# Side-chain substitutions in a nanobody against O28486

The surface that this nanobody covered on its target, the protein with UniProt accession O28486, ran from the end of a helix into an extended loop, with a second, highly charged helix alongside. It presented exposed backbone and nonpolar patches among acidic and basic side chains.

Target sequence: MIGIIGGTHILEIKVLKDVEETRIETPYGTAEIDVGRVDGIDVAIIQRHGKRKDKPPHRINHAANFYALKSLGVKYVIGMGSVGALREEYSLPSLIIPHDYIDFFSGVTIYNDSLVHVTPGFDEYLREVLVEVARKISSFPVIDKGVYFQTRGPRLETKAEIAMIKSFADCVGMTAGSEATIARELGLSYAIVCTMDNYAHGIKNQSIDYREIVEKAKENARECLKIVEEAVKKVWEEKIQRT

Starting nanobody: EVQLLESGGGLVQPGGSLRLSCAASGFTFSEYAMSWVRQAPGKGPEWVSGQSGSGGNTDYADSVKGRFTISRDNSKNTLYLQMNSLRAEDTAVYYCARGPYTATYPGSTFDYRGQGTLVTVSS

Here is the predicted structure of the unmutated complex.
Amino acid sequence: MIGIIGGTHILEIKVLKDVEETRIETPYGTAEIDVGRVDGIDVAIIQRHGKRKDKPPHRINHAANFYALKSLGVKYVIGMGSVGALREEYSLPSLIIPHDYIDFFSGVTIYNDSLVHVTPGFDEYLREVLVEVARKISSFPVIDKGVYFQTRGPRLETKAEIAMIKSFADCVGMTAGSEATIARELGLSYAIVCTMDNYAHGIKNQSIDYREIVEKAKENARECLKIVEEAVKKVWEEKIQRT
Amino acid sequence: EVQLLESGGGLVQPGGSLRLSCAASGFTFSEYAMSWVRQAPGKGPEWVSGQSGSGGNTDYADSVKGRFTISRDNSKNTLYLQMNSLRAEDTAVYYCARGPYTATYPGSTFDYRGQGTLVTVSS
Repeated sequence: MIGIIGGTHILEIKVLKDVEETRIETPYGTAEIDVGRVDGIDVAIIQRHGKRKDKPPHRINHAANFYALKSLGVKYVIGMGSVGALREEYSLPSLIIPHDYIDFFSGVTIYNDSLVHVTPGFDEYLREVLVEVARKISSFPVIDKGVYFQTRGPRLETKAEIAMIKSFADCVGMTAGSEATIARELGLSYAIVCTMDNYAHGIKNQSIDYREIVEKAKENARECLKIVEEAVKKVWEEKIQRT
Repeated sequence: EVQLLESGGGLVQPGGSLRLSCAASGFTFSEYAMSWVRQAPGKGPEWVSGQSGSGGNTDYADSVKGRFTISRDNSKNTLYLQMNSLRAEDTAVYYCARGPYTATYPGSTFDYRGQGTLVTVSS
């Protein structure tokens, strides 16, 4: 079983079938998981903001979500998220597959009562799968490497915050650092492909047409979903079916 | 070794047309998405268009949409860019690249691209 965690469009996976909604009790709280199949491959899907969109970024229970995936026998988790671009030369919309992250402030951990230190990061195998799939199937821009800066949210970043971080990171979001950290603490493999839907505050001095942005964000999400679907198949063939 | 060879550039007047070709070798061409990227003098690279390995999915930068058409012939291992209604701002060296356009981590370049072909749009 392969895990998938994403936002609003995650259930639009083209070949998702036989979906069963479930709730899993964990030591960290309750997780909502959809179990189904992608091309005959068992998948467990988390909508990170909840099915009712009632979990803003700072209220996501990452520990419950990833523990629940682990309890289902998931070892590999593919993320899908949304980010702002910190570099004006990135064309929009596009995708980014980050290779590292910066997160000073979220403080998420399962180790609240013990002295355990993990080496954090995105999983290199999963990241390479995402990049190789993108190199074969994506018809529009993919940034195949970059540093993800995680802010706590739920507010967007100020111009001053963006001016400070743009020298150290390539995109900004509110979730992937927490997901990578918790996955590593639980011994799960995690990597993410992100839709790059907007420029971060102050990166470009232009008016934004929200209707055009929303239309491009839908195209980004569809392209991202194609990558996730193919990545699920590749991981299953290489790590699950053959073992 | 992966090799990409662009051709078909030249001098053309505004409103004119050109067709660029890219001959590919050293990999299974039909398994890879392909891109066109251009670089104007003194500017950074700009993504122009991309196409999936099957050829069924295409995308264009807004600056060229409706004027340029990407296509491929997988039996000939060749990528094409038909450029119509050319403008002075289309003047650039045009490169084909294996895979989607990638602006990698600072200091990185495209993984595989050719020498490029110069398109000059001038009266």

Numbering is sequential along each chain and follows no antibody scheme. The binder's three recognition loops, CDR1 to CDR3, gathered mainly around target residues Ala134 to Lys145. Each variant was built from the incumbent, the best design up to that point, and compared with it. Nothing was measured experimentally: all structures and binding effects were predicted by computation.

## Aspartate in place of Asn57, tyrosine in place of Asp59

Both original CDR2 residues hydrogen-bonded to target Ser139. Asn57 also bonded to target Glu223, while Asp59 lay against target Phe140, close to the like charge of Glu223.

The pair brought a predicted gain and became the incumbent. Asp57 formed a salt bridge with target Lys226, though it too sat near Glu223, and Tyr59 rested on Ser139 and Phe140. The ion pair and the broad ring could each have helped.

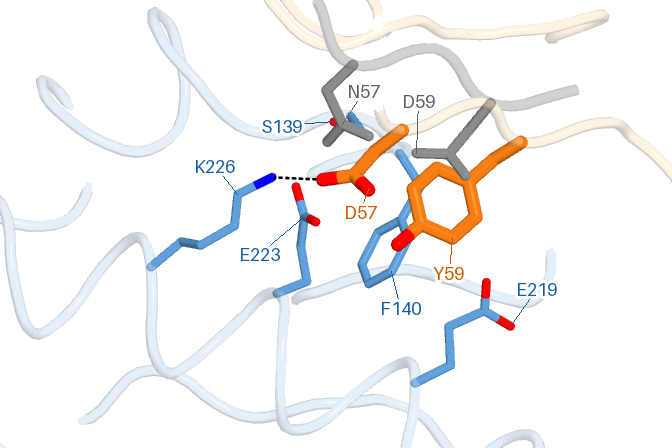
Aspartate in place of Asn57 and tyrosine in place of Asp59, with old side chains gray, new ones orange, and target residues, including Ser139, Phe140, Glu223 and Lys226, blue. Throughout, dashed lines are the polar contacts of just the one model drawn; the text goes by what most predictions agree on, which may be fewer bonds.

## Phenylalanine in place of Tyr32

This substitution removed the hydroxyl from a CDR1 ring that leaned on target Lys136. Predicted binding was essentially unchanged, and Tyr32 stayed. Phenylalanine kept the lysine contact, suggesting that the hydroxyl mattered little. Added contacts elsewhere, from binder Tyr59 and Tyr105, brought no net benefit.

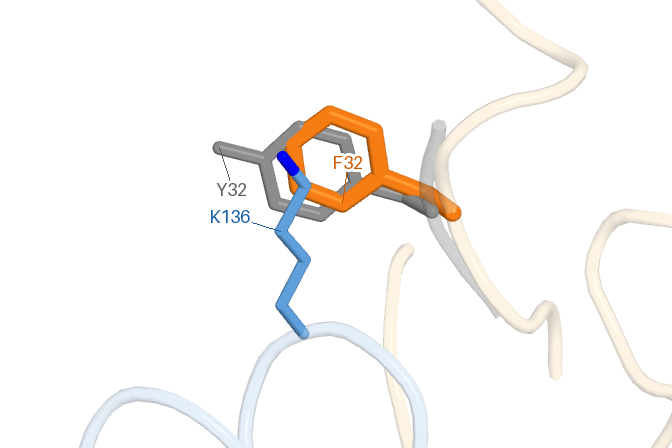
Phenylalanine in place of Tyr32, beside target Lys136.

## Glutamine in place of Ser52, asparagine in place of Asp57

In CDR2, Ser52 only grazed target Ser139 and Lys226, while Asp57 paired with that lysine. A large predicted loss followed, and neither substitution was kept. The variant could not be placed reliably on the target. Crowding by the longer glutamine and removal of the salt bridge were both plausible causes.

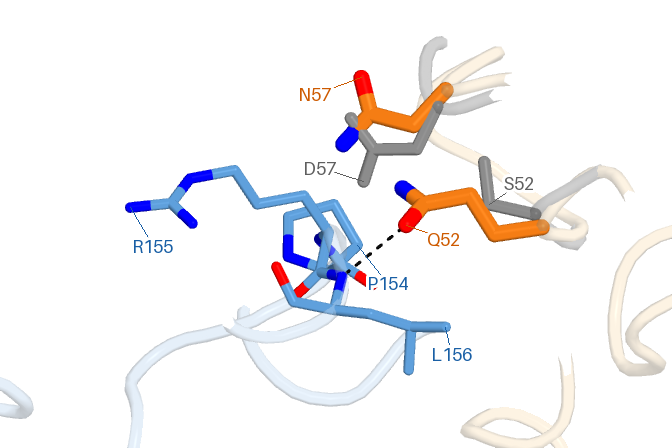
Glutamine in place of Ser52 and asparagine in place of Asp57, with the incumbent overlaid on the variant near target Pro154, Arg155 and Leu156.

## Lysine in place of Gly50, asparagine in place of Asp57

Gly50 of CDR2 made marginal contact with target Ser139, and Asp57 faced target Glu223 and Lys226. The incumbent remained, as this pair produced a large predicted loss. No dependable binding geometry emerged. A long, charged side chain may have lacked room where glycine had been, but its effect could not be separated from that of neutralizing Asp57.

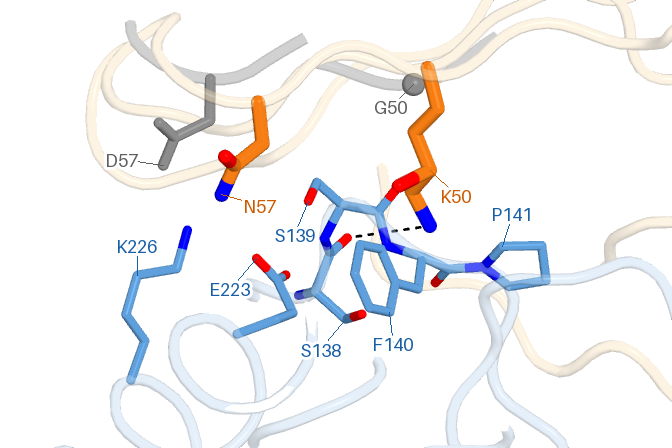
Lysine in place of Gly50 and asparagine in place of Asp57, with target Ser138 to Pro141, Glu223 and Lys226.

## Asparagine in place of Asp57, isoleucine in place of Thr104

Two polar contacts were involved: the salt bridge from Asp57 to target Lys226, and a hydrogen bond from Thr104 of CDR3 to target Asp144. The predicted loss was large, and the variant was set aside. Its position on the target was uncertain. Isoleucine cannot donate a side-chain hydrogen bond and asparagine cannot form a salt bridge, so either might have been responsible.

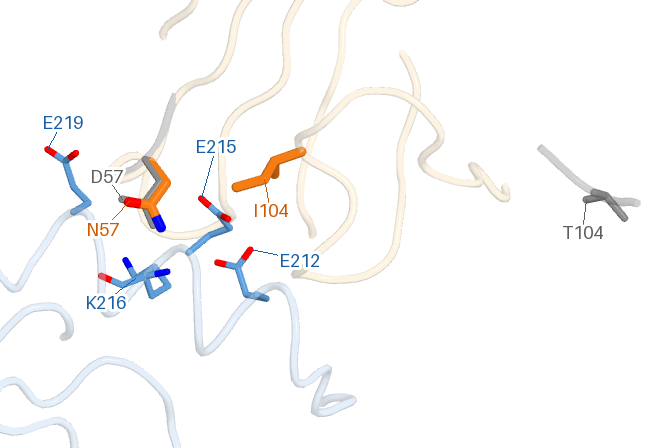
Asparagine in place of Asp57 and isoleucine in place of Thr104, with the incumbent overlaid on the variant near target Glu212, Glu215, Lys216 and Glu219.

## Tyrosine in place of Glu31

Here a neutral ring replaced a CDR1 carboxylate that formed a salt bridge with target Lys136. The result was a large predicted loss, so Glu31 stayed. Without a trustworthy model of the complex, the contacts offered no explanation, although the ring's bulk or the missing negative charge may have played a part.

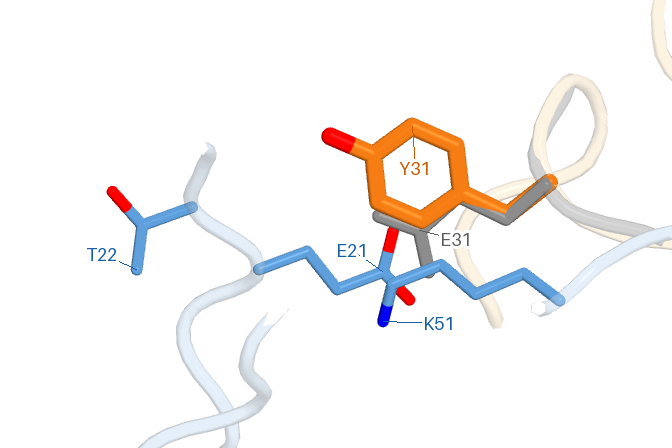
Tyrosine in place of Glu31, with the incumbent overlaid on the variant near target Glu21, Thr22 and Lys51.

## Tryptophan in place of Tyr32

The CDR1 ring lying against target Lys136 was enlarged to an indole. This gave a predicted gain, and Trp32 was carried forward. It touched the same lysine, while binder Tyr105 acquired a contact with target Asp170. Since phenylalanine and tyrosine had performed alike, the benefit probably came from a wider surface against the lysine's hydrocarbon stem.

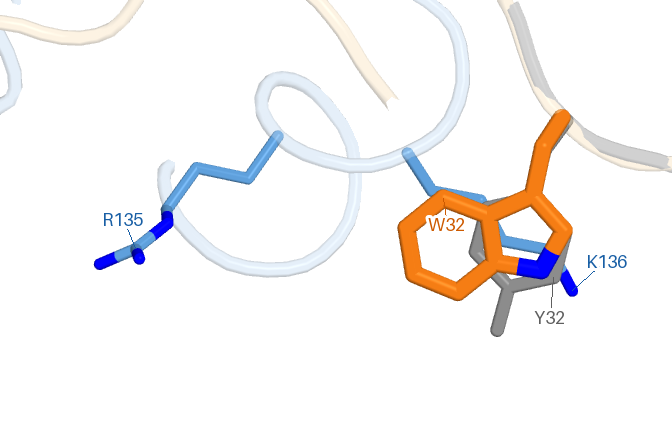
Tryptophan in place of Tyr32, beside target Arg135 and Lys136.

## Tyrosine in place of Trp32, glutamine in place of Tyr105

Trp32 covered target Lys136, and Tyr105 of CDR3 met target Asp170. Changing both caused a large predicted loss, and the incumbent stood.

Tyr32 still reached Lys136, but Gln105 found no lasting partner, and extra contacts from binder Glu31 and Pro100 did not compensate. The loss exceeded the earlier gain from tryptophan, which suggested that the ring at position 105 had also contributed.

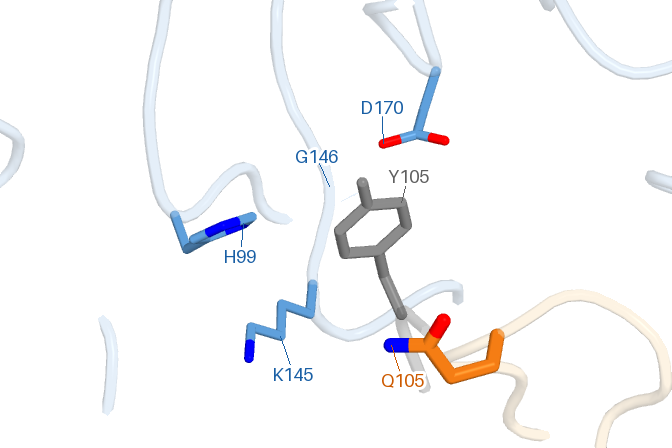
Glutamine in place of Tyr105, with target His99, Lys145, Gly146 and Asp170.

## Glutamate in place of Ala33

Ala33 of CDR1 shared a backbone hydrogen bond with target Lys136 and nestled against target Ile137. Glutamate led to a large predicted loss and was dropped. The bound arrangement became uncertain. Where two backbones approached so closely beside a nonpolar residue, there was probably little space or water for a long, charged side chain.

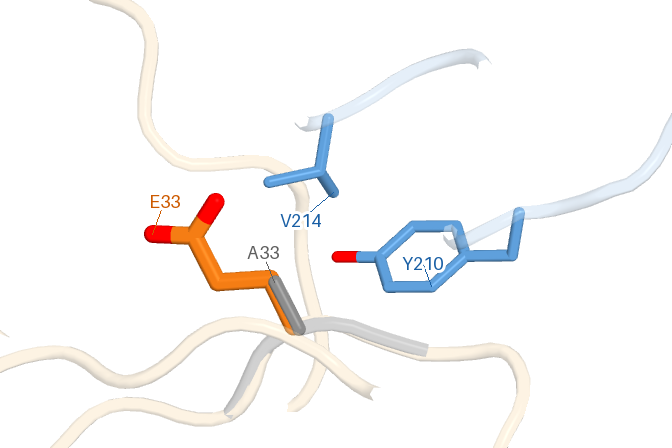
Glutamate in place of Ala33, with the incumbent overlaid on the variant near target Tyr210 and Val214.

## Aspartate in place of Glu31, leucine in place of Gln51

Glu31 held its salt bridge to target Lys136, whereas Gln51 of CDR2 merely brushed target Ser139. A slight predicted gain made this variant the incumbent.

Asp31 only skimmed target Lys136 and Ile137, and Leu51 remained marginal to Ser139, so the contacts did not explain the gain. The salt bridge appeared dispensable, making its removal an unlikely sole cause of the earlier loss with Tyr31.

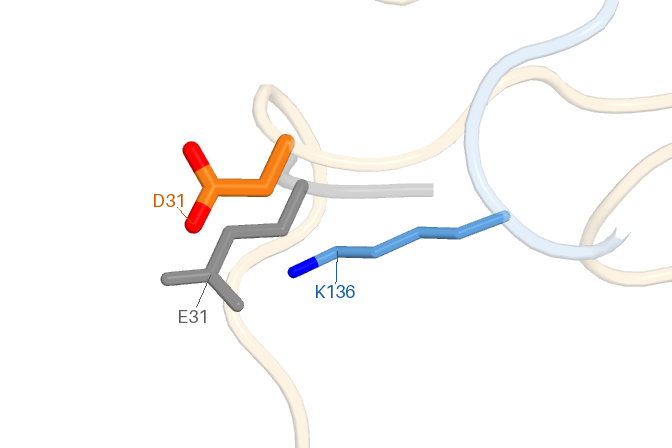
Aspartate in place of Glu31, beside target Lys136.

## Leucine in place of Thr102

Thr102 of CDR3 lay against target Arg135 and Asp144. Leucine gave neither a predicted gain nor a loss, and threonine was retained. Leu102 touched target Arg135 and Val142, while binder Ala103 lost its backbone hydrogen bond to Asp144. The new nonpolar contact may have roughly offset that cost.

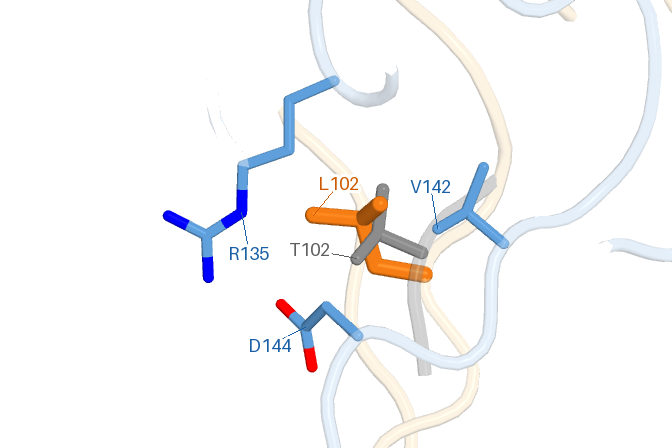
Leucine in place of Thr102, with target Arg135, Val142 and Asp144.

## Glutamate in place of Thr102

The same threonine, flanked by the target's basic Arg135 and acidic Asp144, was exchanged for an acid. The variant suffered a large predicted loss and was discarded. It had no well-defined binding mode. Because the larger leucine had been tolerated, repulsion from Asp144 or burial of a charge seemed likelier causes than size.

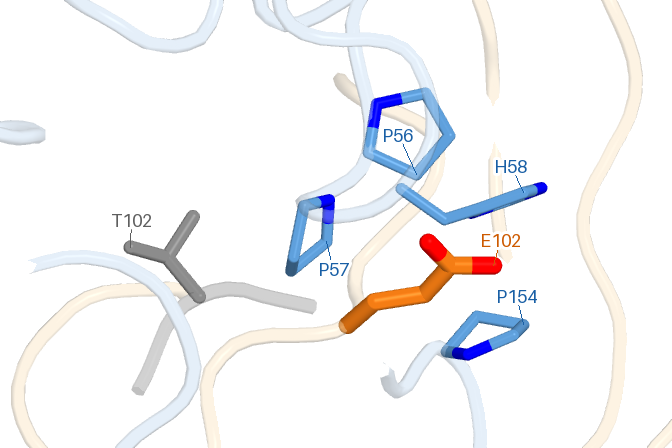
Glutamate in place of Thr102, with the incumbent overlaid on the variant near target Pro56, Pro57, His58 and Pro154.

## Aspartate in place of Ala103

Ala103 of CDR3 was hydrogen-bonded, backbone to backbone, with target Val142 and Asp144. A predicted loss left alanine in the incumbent. Asp103 preserved both bonds but added no contact, and binder Tyr59 parted from target Pro93. The carboxylate probably paid a price for shedding water without finding a positive partner.

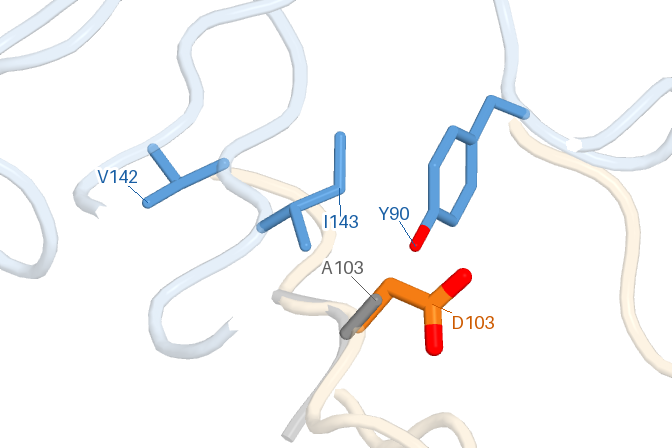
Aspartate in place of Ala103, with target Tyr90, Val142 and Ile143.

## Lysine in place of Asp57

This substitution reversed a CDR2 charge that was attracted to target Lys226 but lay near target Glu223. The outcome was a large predicted loss, and Asp57 was kept. No reliable complex was obtained. Repulsion from Lys226 may have outweighed any attraction to Glu223, a reading consistent with the losses in the paired variants that had neutralized Asp57.

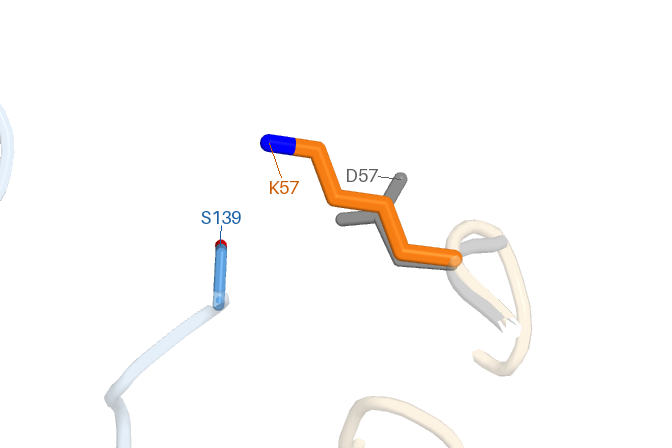
Lysine in place of Asp57, with the incumbent overlaid on the variant near target Ser139.

## Tyrosine in place of Ala103

A phenol ring was added to the CDR3 alanine that had engaged target Val142 and Asp144 through its backbone. With a predicted gain, the variant became the incumbent.

Tyr103 kept those bonds and settled against target Tyr90, Pro141 and Ile143. It also hydrogen-bonded to the backbone of target Glu89 and to both the backbone and side chain of target Ser91. Unlike aspartate, tyrosine apparently suited both aspects of this site, offering a ring to its nonpolar surface and a neutral hydroxyl to its polar edge.

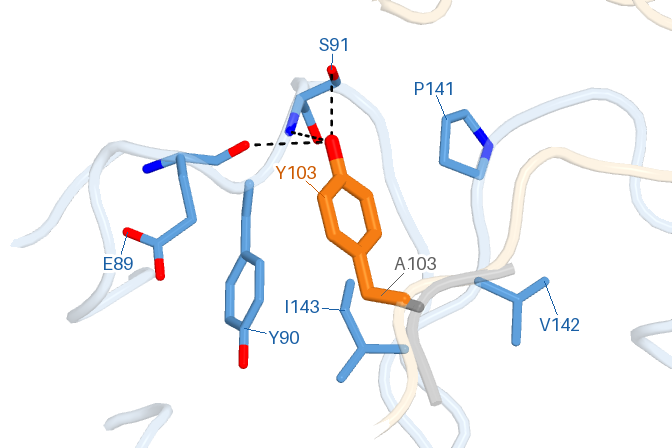
Tyrosine in place of Ala103, with target Glu89 to Ser91 and Pro141 to Ile143.

## Glutamine in place of Pro100, isoleucine in place of Tyr101

In CDR3, Pro100 touched target Arg135, Ser138 and Val142, while Tyr101 rested on target Pro141 and shared a backbone hydrogen bond with Val142. Predicted binding stayed about level, so the incumbent was retained.

Gln100 bonded to the backbone of target Arg135, Ser138 and Ser139, and Ile101 reproduced the tyrosine's contacts. However, binder Tyr103 lost its hold on target Glu89 and Tyr90, and binder Trp47 left target Ser91. The new interactions seemed to have been traded for existing ones.

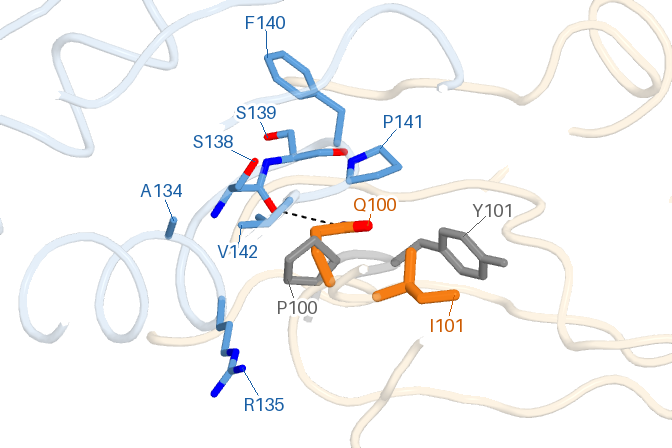
Glutamine in place of Pro100 and isoleucine in place of Tyr101, with target Ala134, Arg135 and Ser138 to Val142.

## The resulting design and the target's preferences

The best design of the series carried Asp31, Trp32, Leu51, Asp57, Tyr59 and Tyr103. It showed a large predicted gain over the starting nanobody, and its interface was modelled with confidence.

Final nanobody: EVQLLESGGGLVQPGGSLRLSCAASGFTFSDWAMSWVRQAPGKGPEWVSGLSGSGGDTYYADSVKGRFTISRDNSKNTLYLQMNSLRAEDTAVYYCARGPYTYTYPGSTFDYRGQGTLVTVSS

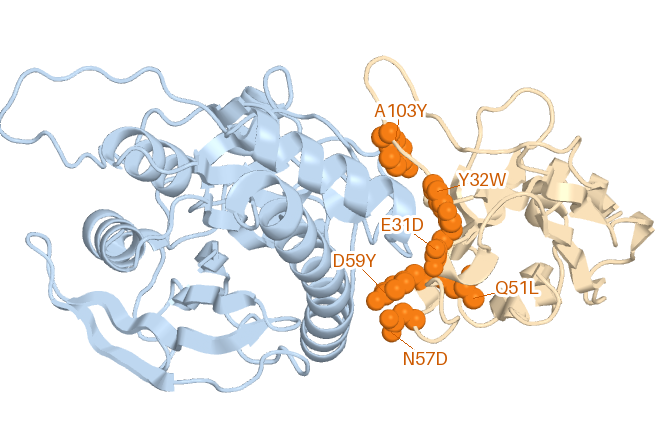
The final complex, with the target pale blue, the binder pale orange and side chains that differ from the start as orange spheres.

The predictions favored a binder that paired its backbone with the target's, through Ala33 to target Lys136 and through positions 101 and 103 to target Val142 and Asp144. Around those bonds they favored aromatic side chains: tryptophan at 32 over target Lys136, and tyrosine at 103 reaching toward target Glu89 to Ser91. Binder Tyr59 and framework Trp47 covered target Pro93 and Phe140, while an acid at 57 paired with target Arg222 and Lys226 in the final model. Tyr59 and Tyr105 both appeared worth keeping, although neither was varied alone.

The predictions disfavored a positive charge at binder position 57, acids at 33, 102 and 103, and tyrosine at 31. Longer side chains at 50 and 52 and isoleucine at 104 were suspect only from paired substitutions. Extra contacts did not by themselves ensure a predicted gain, and the preferred side chains were those that complemented the local surface while leaving the backbone pairing intact.